Student: Which surface of the target does this nanobody cover?

Tutor: The site is a patch of helix, strand and loop on FilI, a histidine kinase from Methanothrix harundinacea. Every structure and effect here is a model's prediction, plausible but untested by experiment.

Student: Here are the sequences, each numbered sequentially, without an antibody scheme.

Target: RDRLLSASAAASYSLLVNYDIDQIIIDVLQLLGEAVEADRAYIFENQTVDGEVLMSQRYEWTKGEVEPQINNPVLQSLPYHPDSSTFYEIISRGRPYVGLVKDLPESERAYLAPQGIVSILIVPIFVEDRLWGFIGFDDCHRERFWSNGEISVLQVAAGSIGGAFIR

Starting binder: DVQLVESGGGLVQPGGSLRLSCAASGFTFSRYYVGWFRQAPGKEREFIGAISTSGGSTYYAVSEKGRFTISRDNSKNTLYLQMNSLRPEDTAVYYCAASYYWTDYSDYDYWGQGTLVTVSS

A model of the two together, with the target as the first chain:
Amino acid sequence: RDRLLSASAAASYSLLVNYDIDQIIIDVLQLLGEAVEADRAYIFENQTVDGEVLMSQRYEWTKGEVEPQINNPVLQSLPYHPDSSTFYEIISRGRPYVGLVKDLPESERAYLAPQGIVSILIVPIFVEDRLWGFIGFDDCHRERFWSNGEISVLQVAAGSIGGAFIR
Amino acid sequence: DVQLVESGGGLVQPGGSLRLSCAASGFTFSRYYVGWFRQAPGKEREFIGAISTSGGSTYYAVSEKGRFTISRDNSKNTLYLQMNSLRPEDTAVYYCAASYYWTDYSDYDYWGQGTLVTVSS
């Protein structure tokens, strides 16, 4: 917990003072991912195409030998499927999406299980009151429990990331 | 209508044991993470622990120190809390709750009415 608070503060400071947004985001993902002991940390960006909201993975950090997903074409222009999934409804309201992959709806398991994800935490990123995208954290080894303290700190970090994208 | 109904509370002497039950109805119990909370008079509600949808994983707050066991029976839509080695500081109203999330986050979706446990010498 103490390590996560320190990492969040350092991430927020880096986002405030540096101008190379792409490199800073990668450094922030590493800092946060290591602090929560995740196997992957990543950011997805939303885009609207013909009135449909799609998500695409833009940034990733991986721990050690965990297989990267940054070049996985399945994770580009991916629809939320709001009629068959509650994911968009949950995160668009500012709520974190948290759970064990085995317990998630089939529509989400189809994309998450092949990545080797066992436990997932998703925190929405808002820019000017719009759901810009989200930051996510994977545990690929354990049915990891995500505490309220961890989620709260990561929600603050997501806000800082959203602020950096405004600039 | 969604209901979570706790039972099994009562008066017990220090060092004793109690088993609480929580009967669920009105929602698909097996799709939810379920857990136990308690609230002593004048204190904030405290997370005790939670169990995954299948019962394969459990999480306990450090404060219970191995005295409590959470289990579930999805065929009976029931959550259980076995409490051993009870102490006067365990005196509280005990609540079961259901969440779509695997977390101790206080915004659980459904809550029971509570059952009183009194530990008194």
């Amino acid at each position: 917990r103490d390590r996560l608070l320190s990492a969040s503060a350092a991430a927020s400071y880096s986002l405030l003072v540096n101008y190379d947004i792409d490199q800073i985001i990668i450094d922030v993902l590493q800092l946060l991912g290591e602090a929560v002991e995740a196997d992957r940390a990543y950011i997805f960006e939303n885009q609207t195409v013909d009135g449909e909201v799609l998500m695409s993975q833009r940034y990733e950090w991986t721990k050690g030998e965990v297989e990267p997903q940054i070049n996985n074409p399945v994770l580009q222009s991916l629809p939320y499927h709001p009629d068959s999934s509650t994911f968009y409804e949950i995160i668009s309201r500012g709520r974190p999406y948290v759970g064990l992959v085995k317990d998630l709806p089939e529509s989400e398991r189809a994309y998450l299980a092949p990545q080797g994800i066992v436990s997932i935490l998703i925190v929405p990123i808002f820019v000017e009151d719009r759901l810009w995208g989200f930051i996510g954290f994977d545990d690929c080894h354990r049915e990891r429990f995500w505490s309220n303290g961890e989620i709260s700190v990561l929600q603050v970090a997501a806000g800082s990331i959203g602020g950096a994208f405004i600039r | 209508d969604v209901q979570l109904v706790e039972s099994g509370g009562g008066l017990v002497q220090p060092g004793g044991s109690l088993r609480l039950s929580c009967a669920a109805s009105g929602f698909t119990f097996s799709r939810y993470y379920v857990g136990w909370f308690r609230q002593a008079p004048g204190k904030e509600r405290e997370f005790i622990g939670a169990i995954s949808t299948s019962g394969g994983s459990t999480y306990y707050a450090v404060s219970e120190k191995g005295r409590f066991t959470i289990s579930r029976d999805n065929s009976k839509n029931t959550l259980y809390l076995q409490m051993n080695s009870l102490r006067p500081e365990d005196t509280a109203v005990y609540y079961c709750a259901a969440s779509y999330y695997w977390t101790d986050y206080s915004d659980y979706d459904y809550w029971g009415q509570g059952t009183l446990v009194t530990v008194s010498s």

What do Y33H, S52H, D104Y and D109E do?

Tutor: They span all three binding loops of a design with no reliable pose, so the old contacts are unknown. Predicted binding is weaker, and no dependable pose emerges to explain why.

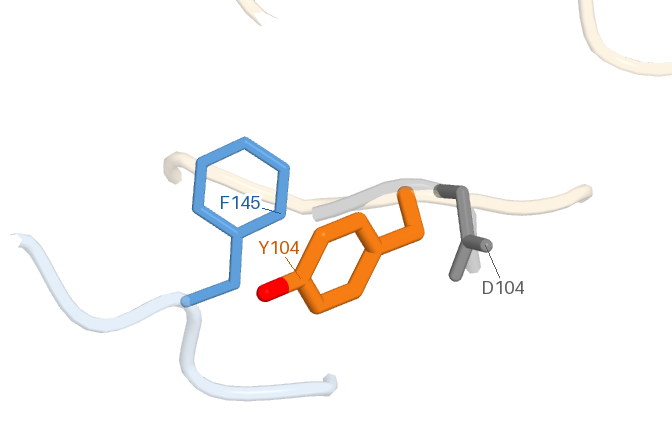
D104Y near target Phe145, with the old binder overlaid on the new pose (old side chain gray, new orange, target blue). These views use one predicted model apiece and draw its polar contacts as dashes; some don't hold up in repeat predictions, and the text doesn't count them.

Student: And Y33A in CDR1 with S57R in CDR2?

Tutor: That is a poorer predicted binder than the start, and its placement remains uncertain.

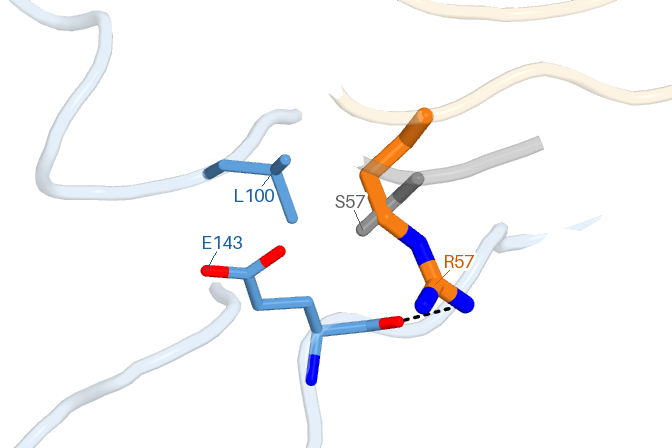
S57R with target Leu100 and Glu143.

Student: Suppose S106Y in CDR3 joins those two mutations?

Tutor: The trio is predicted to bind slightly worse than the start, again without a trustworthy pose. The smaller loss hints that binder Tyr106 is useful.

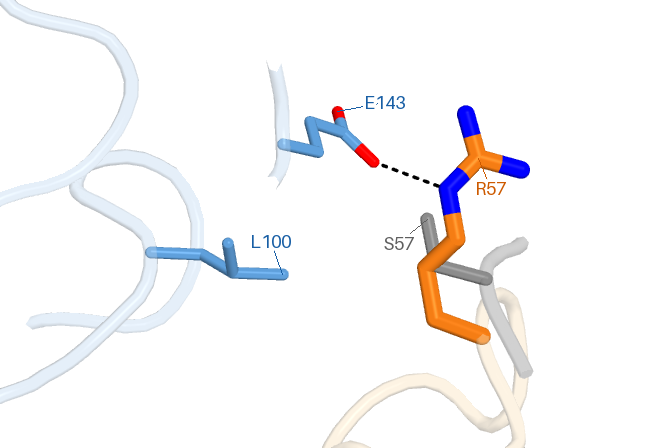
S57R beside target Leu100 and Glu143.

Student: What about Y100V, Y101E, T103W and Y105H?

Tutor: This step replaces three CDR3 tyrosines and adds a tryptophan. It is expected to hurt, with no reliable contacts to interpret.

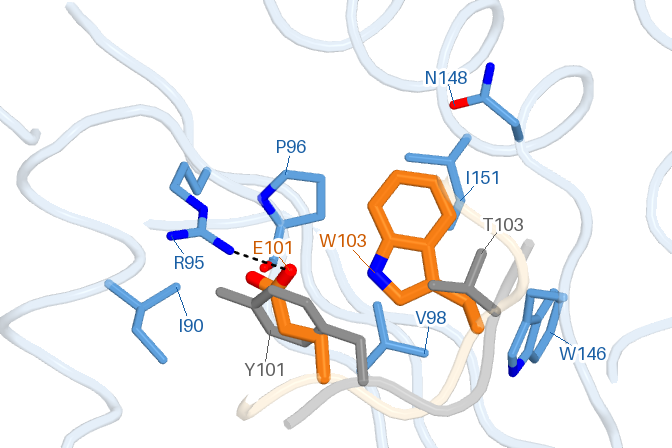
T103W and Y101E amid target residues including Pro96, Val98 and Trp146.

Student: And Y33A, T53Y, Y100R, S106Y and D107E, still on the starting design?

Tutor: The result is a better predicted binder and becomes the parent sequence. A pose now emerges: binder Tyr53 rests against target Leu100, and binder Tyr106 hydrogen-bonds to the backbone of target Pro96. The other three make no consistent contact. The tyrosines may supply reach that the small residues lacked, but no mutation is isolated.

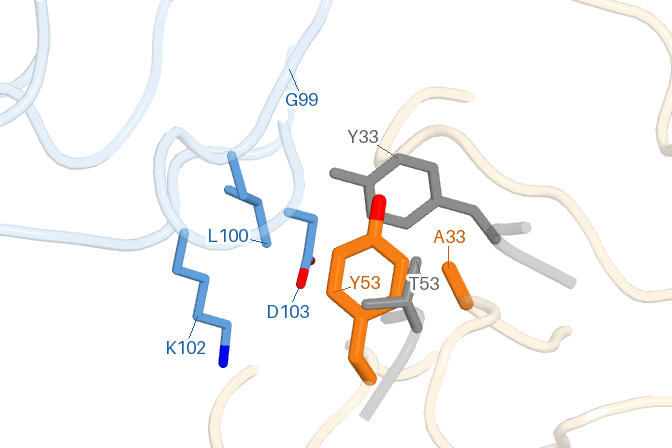
T53Y and Y33A with target Gly99, Leu100, Lys102 and Asp103.

Student: How do S54E, Y105L and Y106M fare?

Tutor: Binder Ser54 grazes target Lys102 and Glu143, and Tyr106 has its backbone bond. Binder Tyr105 lies against target Pro96, Asn148, Ile151 and Gln155, hydrogen-bonding to the last. With the mutations, the modelled interaction gets much weaker and the pose becomes unreliable. Leucine and methionine lack tyrosine's ring and hydroxyl, a plausible cause.

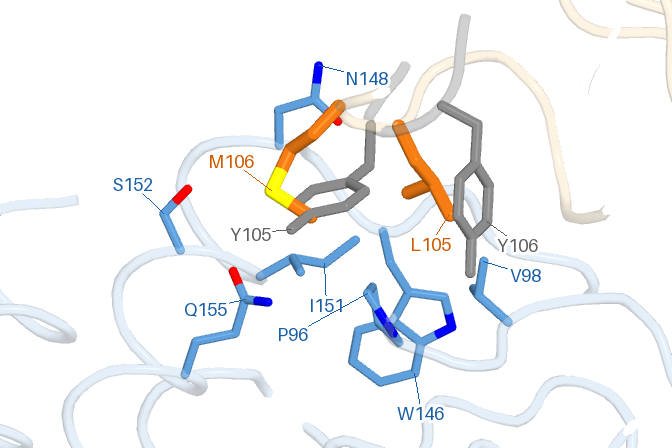
Y105L and Y106M with target residues including Pro96, Ile151 and Gln155.

Student: What does S57T do alone?

Tutor: Binder Ser57 only brushes target Glu143. Adding a methyl group is expected to hurt. Threonine sits against that glutamate, and binder Asp104 gains contact with target Ser147 and Asn148, but binder Ser52 loses its hydrogen bond to Glu143. That loss may outweigh the extra packing.

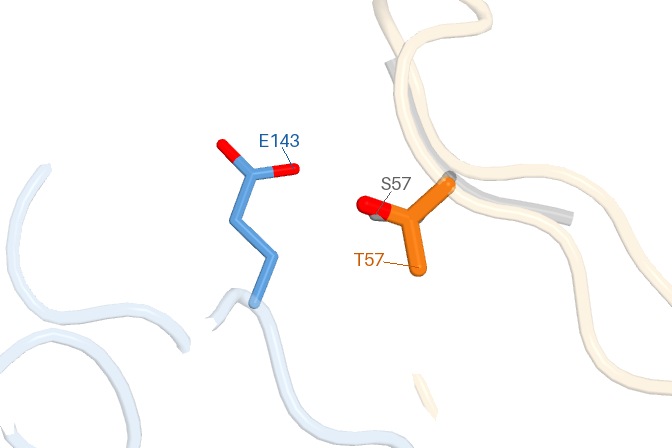
S57T beside target Glu143.

Student: And S52T with Y53T, also in CDR2?

Tutor: Binder Ser52 bonds to target Glu143, while Tyr53 leans on target Leu100. Predicted binding is far stronger after this step, which gives the new parent sequence. Thr52 takes over the leucine contact, and Thr53 hydrogen-bonds to target Asp103. Binder Ser54 and Ser57 gain hydrogen bonds to target Lys102 and Glu143, respectively. Removing the bulky ring may let the loop's hydroxyls reach these charged residues.

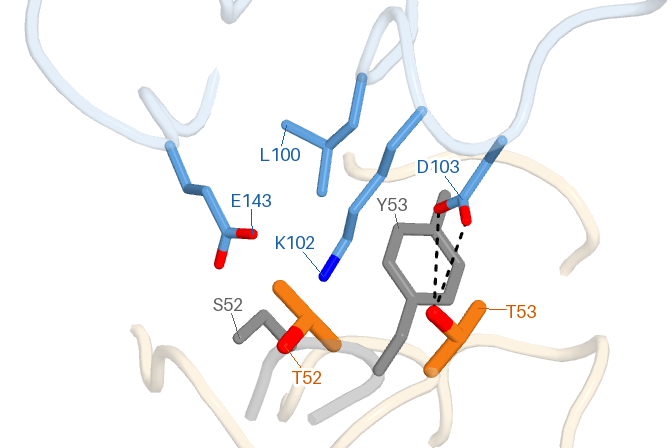
Y53T and S52T with target Leu100, Lys102, Asp103 and Glu143.

Student: What happens with Y59W, T103W and Y105S?

Tutor: Binder Tyr59 touches target Phe145. Binder Thr103 meets target Val98 and bonds to the backbone of target Trp146, while Tyr105 holds its patch around target Ile151. The variant is predicted to bind far worse and has no dependable pose. Crowding by the tryptophans or loss of the Tyr105 ring could be responsible.

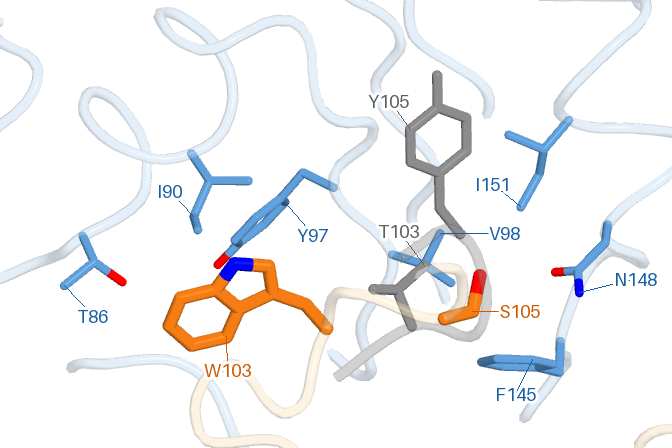
T103W and Y105S near target Val98, Phe145 and Ile151, with the old binder overlaid on the new pose.

Student: How about S54K, G56Y and S57N?

Tutor: The two serines bond to target Lys102 and Glu143, and binder Gly56 skims that glutamate. This is a much poorer predicted binder, with uncertain placement. The new lysine may repel the target's, and larger side chains may not fit this turn.

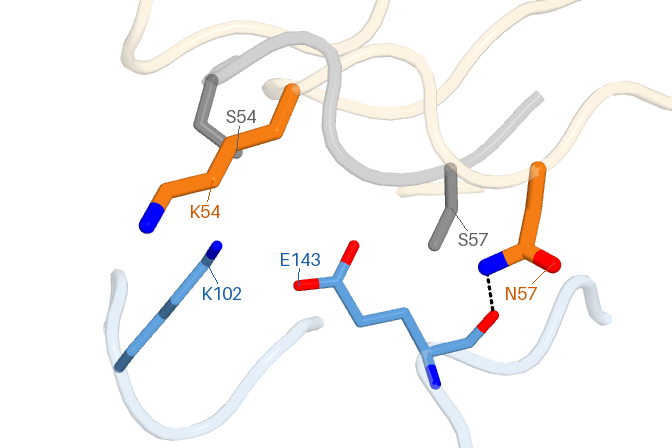
S57N and S54K with target Lys102 and Glu143.

Student: And T52S, R100T, E107D and Y108F?

Tutor: Binder Thr52 contacts target Leu100, while the three CDR3 residues have no lasting target partner. The modelled interaction gets slightly stronger, so this becomes the parent sequence. Ser52 regains its bond to target Glu143, and binder Thr53 and Tyr106 settle against target Asp103 and Pro96. A snugger fit may explain it, though the new CDR3 residues, still without steady contacts, could contribute indirectly.

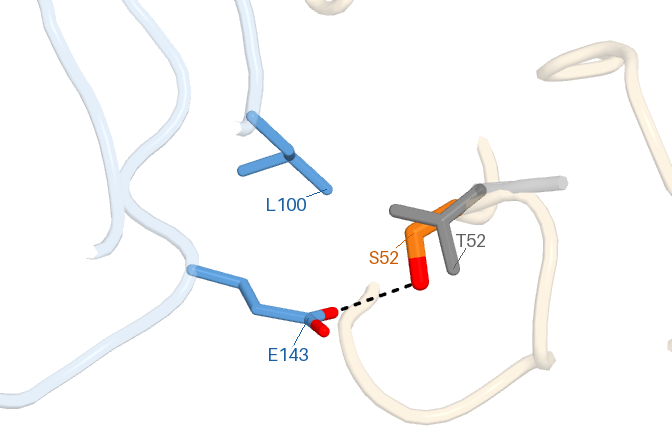
T52S with target Leu100 and Glu143.

Student: What if S52T, T100R and F108Y reverse three of those?

Tutor: Only Ser52 has a steady partner, target Glu143. Predicted binding is probably weaker. Thr52 trades that hydrogen bond for contact with target Leu100, perhaps an unfavorable exchange.

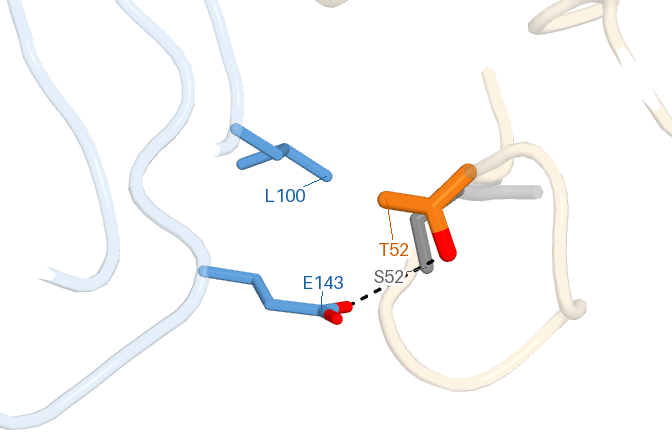
S52T with target Leu100 and Glu143.

Student: And S99T with T100R?

Tutor: Neither CDR3 residue consistently touches the target. The pair is expected to hurt greatly, and the pose becomes uncertain. Contacts don't explain this. Loop shape may matter, though earlier parent sequences held a pose with binder Arg100.

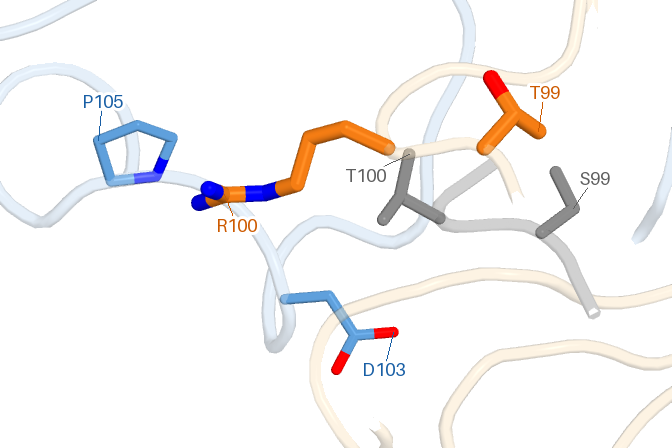
T100R and S99T with target Asp103 and Pro105.

Student: What about T53D with F108Y?

Tutor: Binder Thr53 touches and hydrogen-bonds to target Asp103, while binder Phe108 has no regular partner. The variant is predicted to bind far worse, with no reliable pose. Repulsion between the two aspartates is a likely reason, although the mutations are not separated.

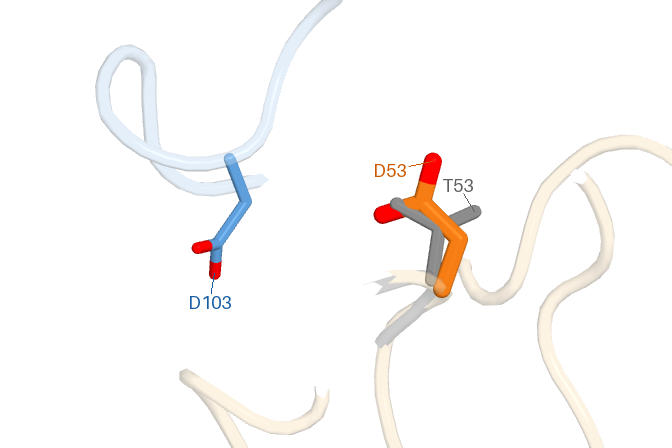
T53D near target Asp103, with the old binder overlaid on the new pose.

Student: Which design is best overall?

Tutor: The one made by T52S, R100T, E107D and Y108F. It is a far better predicted binder than the start, with a confidently modelled interface. After reversions, it differs from the start only by Y33A, Y100T, S106Y and Y108F. Of these, only Tyr106 steadily contacts the target.

Final binder: DVQLVESGGGLVQPGGSLRLSCAASGFTFSRYAVGWFRQAPGKEREFIGAISTSGGSTYYAVSEKGRFTISRDNSKNTLYLQMNSLRPEDTAVYYCAASTYWTDYYDFDYWGQGTLVTVSS

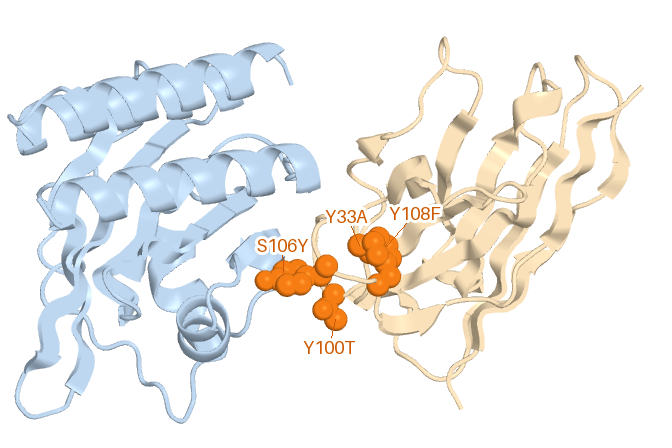
The final complex, with the target pale blue, the binder pale orange and side chains that differ from the start as orange spheres.

Student: So what does this target want from a binder?

Tutor: In CDR2, the predictions favor small hydroxyl-bearing side chains facing charged residues: binder Ser52 and Ser57 at target Glu143, Thr53 at target Asp103, and Ser54 at target Lys102.

They favor aromatic rings over the more hydrophobic surface. Binder Phe47, Tyr59 and Trp102 gather around target Phe145. Binder Tyr105 spans target Pro96, Asn148, Ile151 and Gln155, while Tyr106 covers target Arg95, Pro96 and Val98, each adding a hydrogen bond. Binder Trp102, Thr103 and Asp104 also bond to the target backbone at Glu143, Trp146 and Asn148, respectively.

Mostly from combined mutations, the predictions argue against extra bulk in CDR2 or at binder position 103, like charges facing target Lys102 or Asp103, and replacing binder Tyr105 or Tyr106.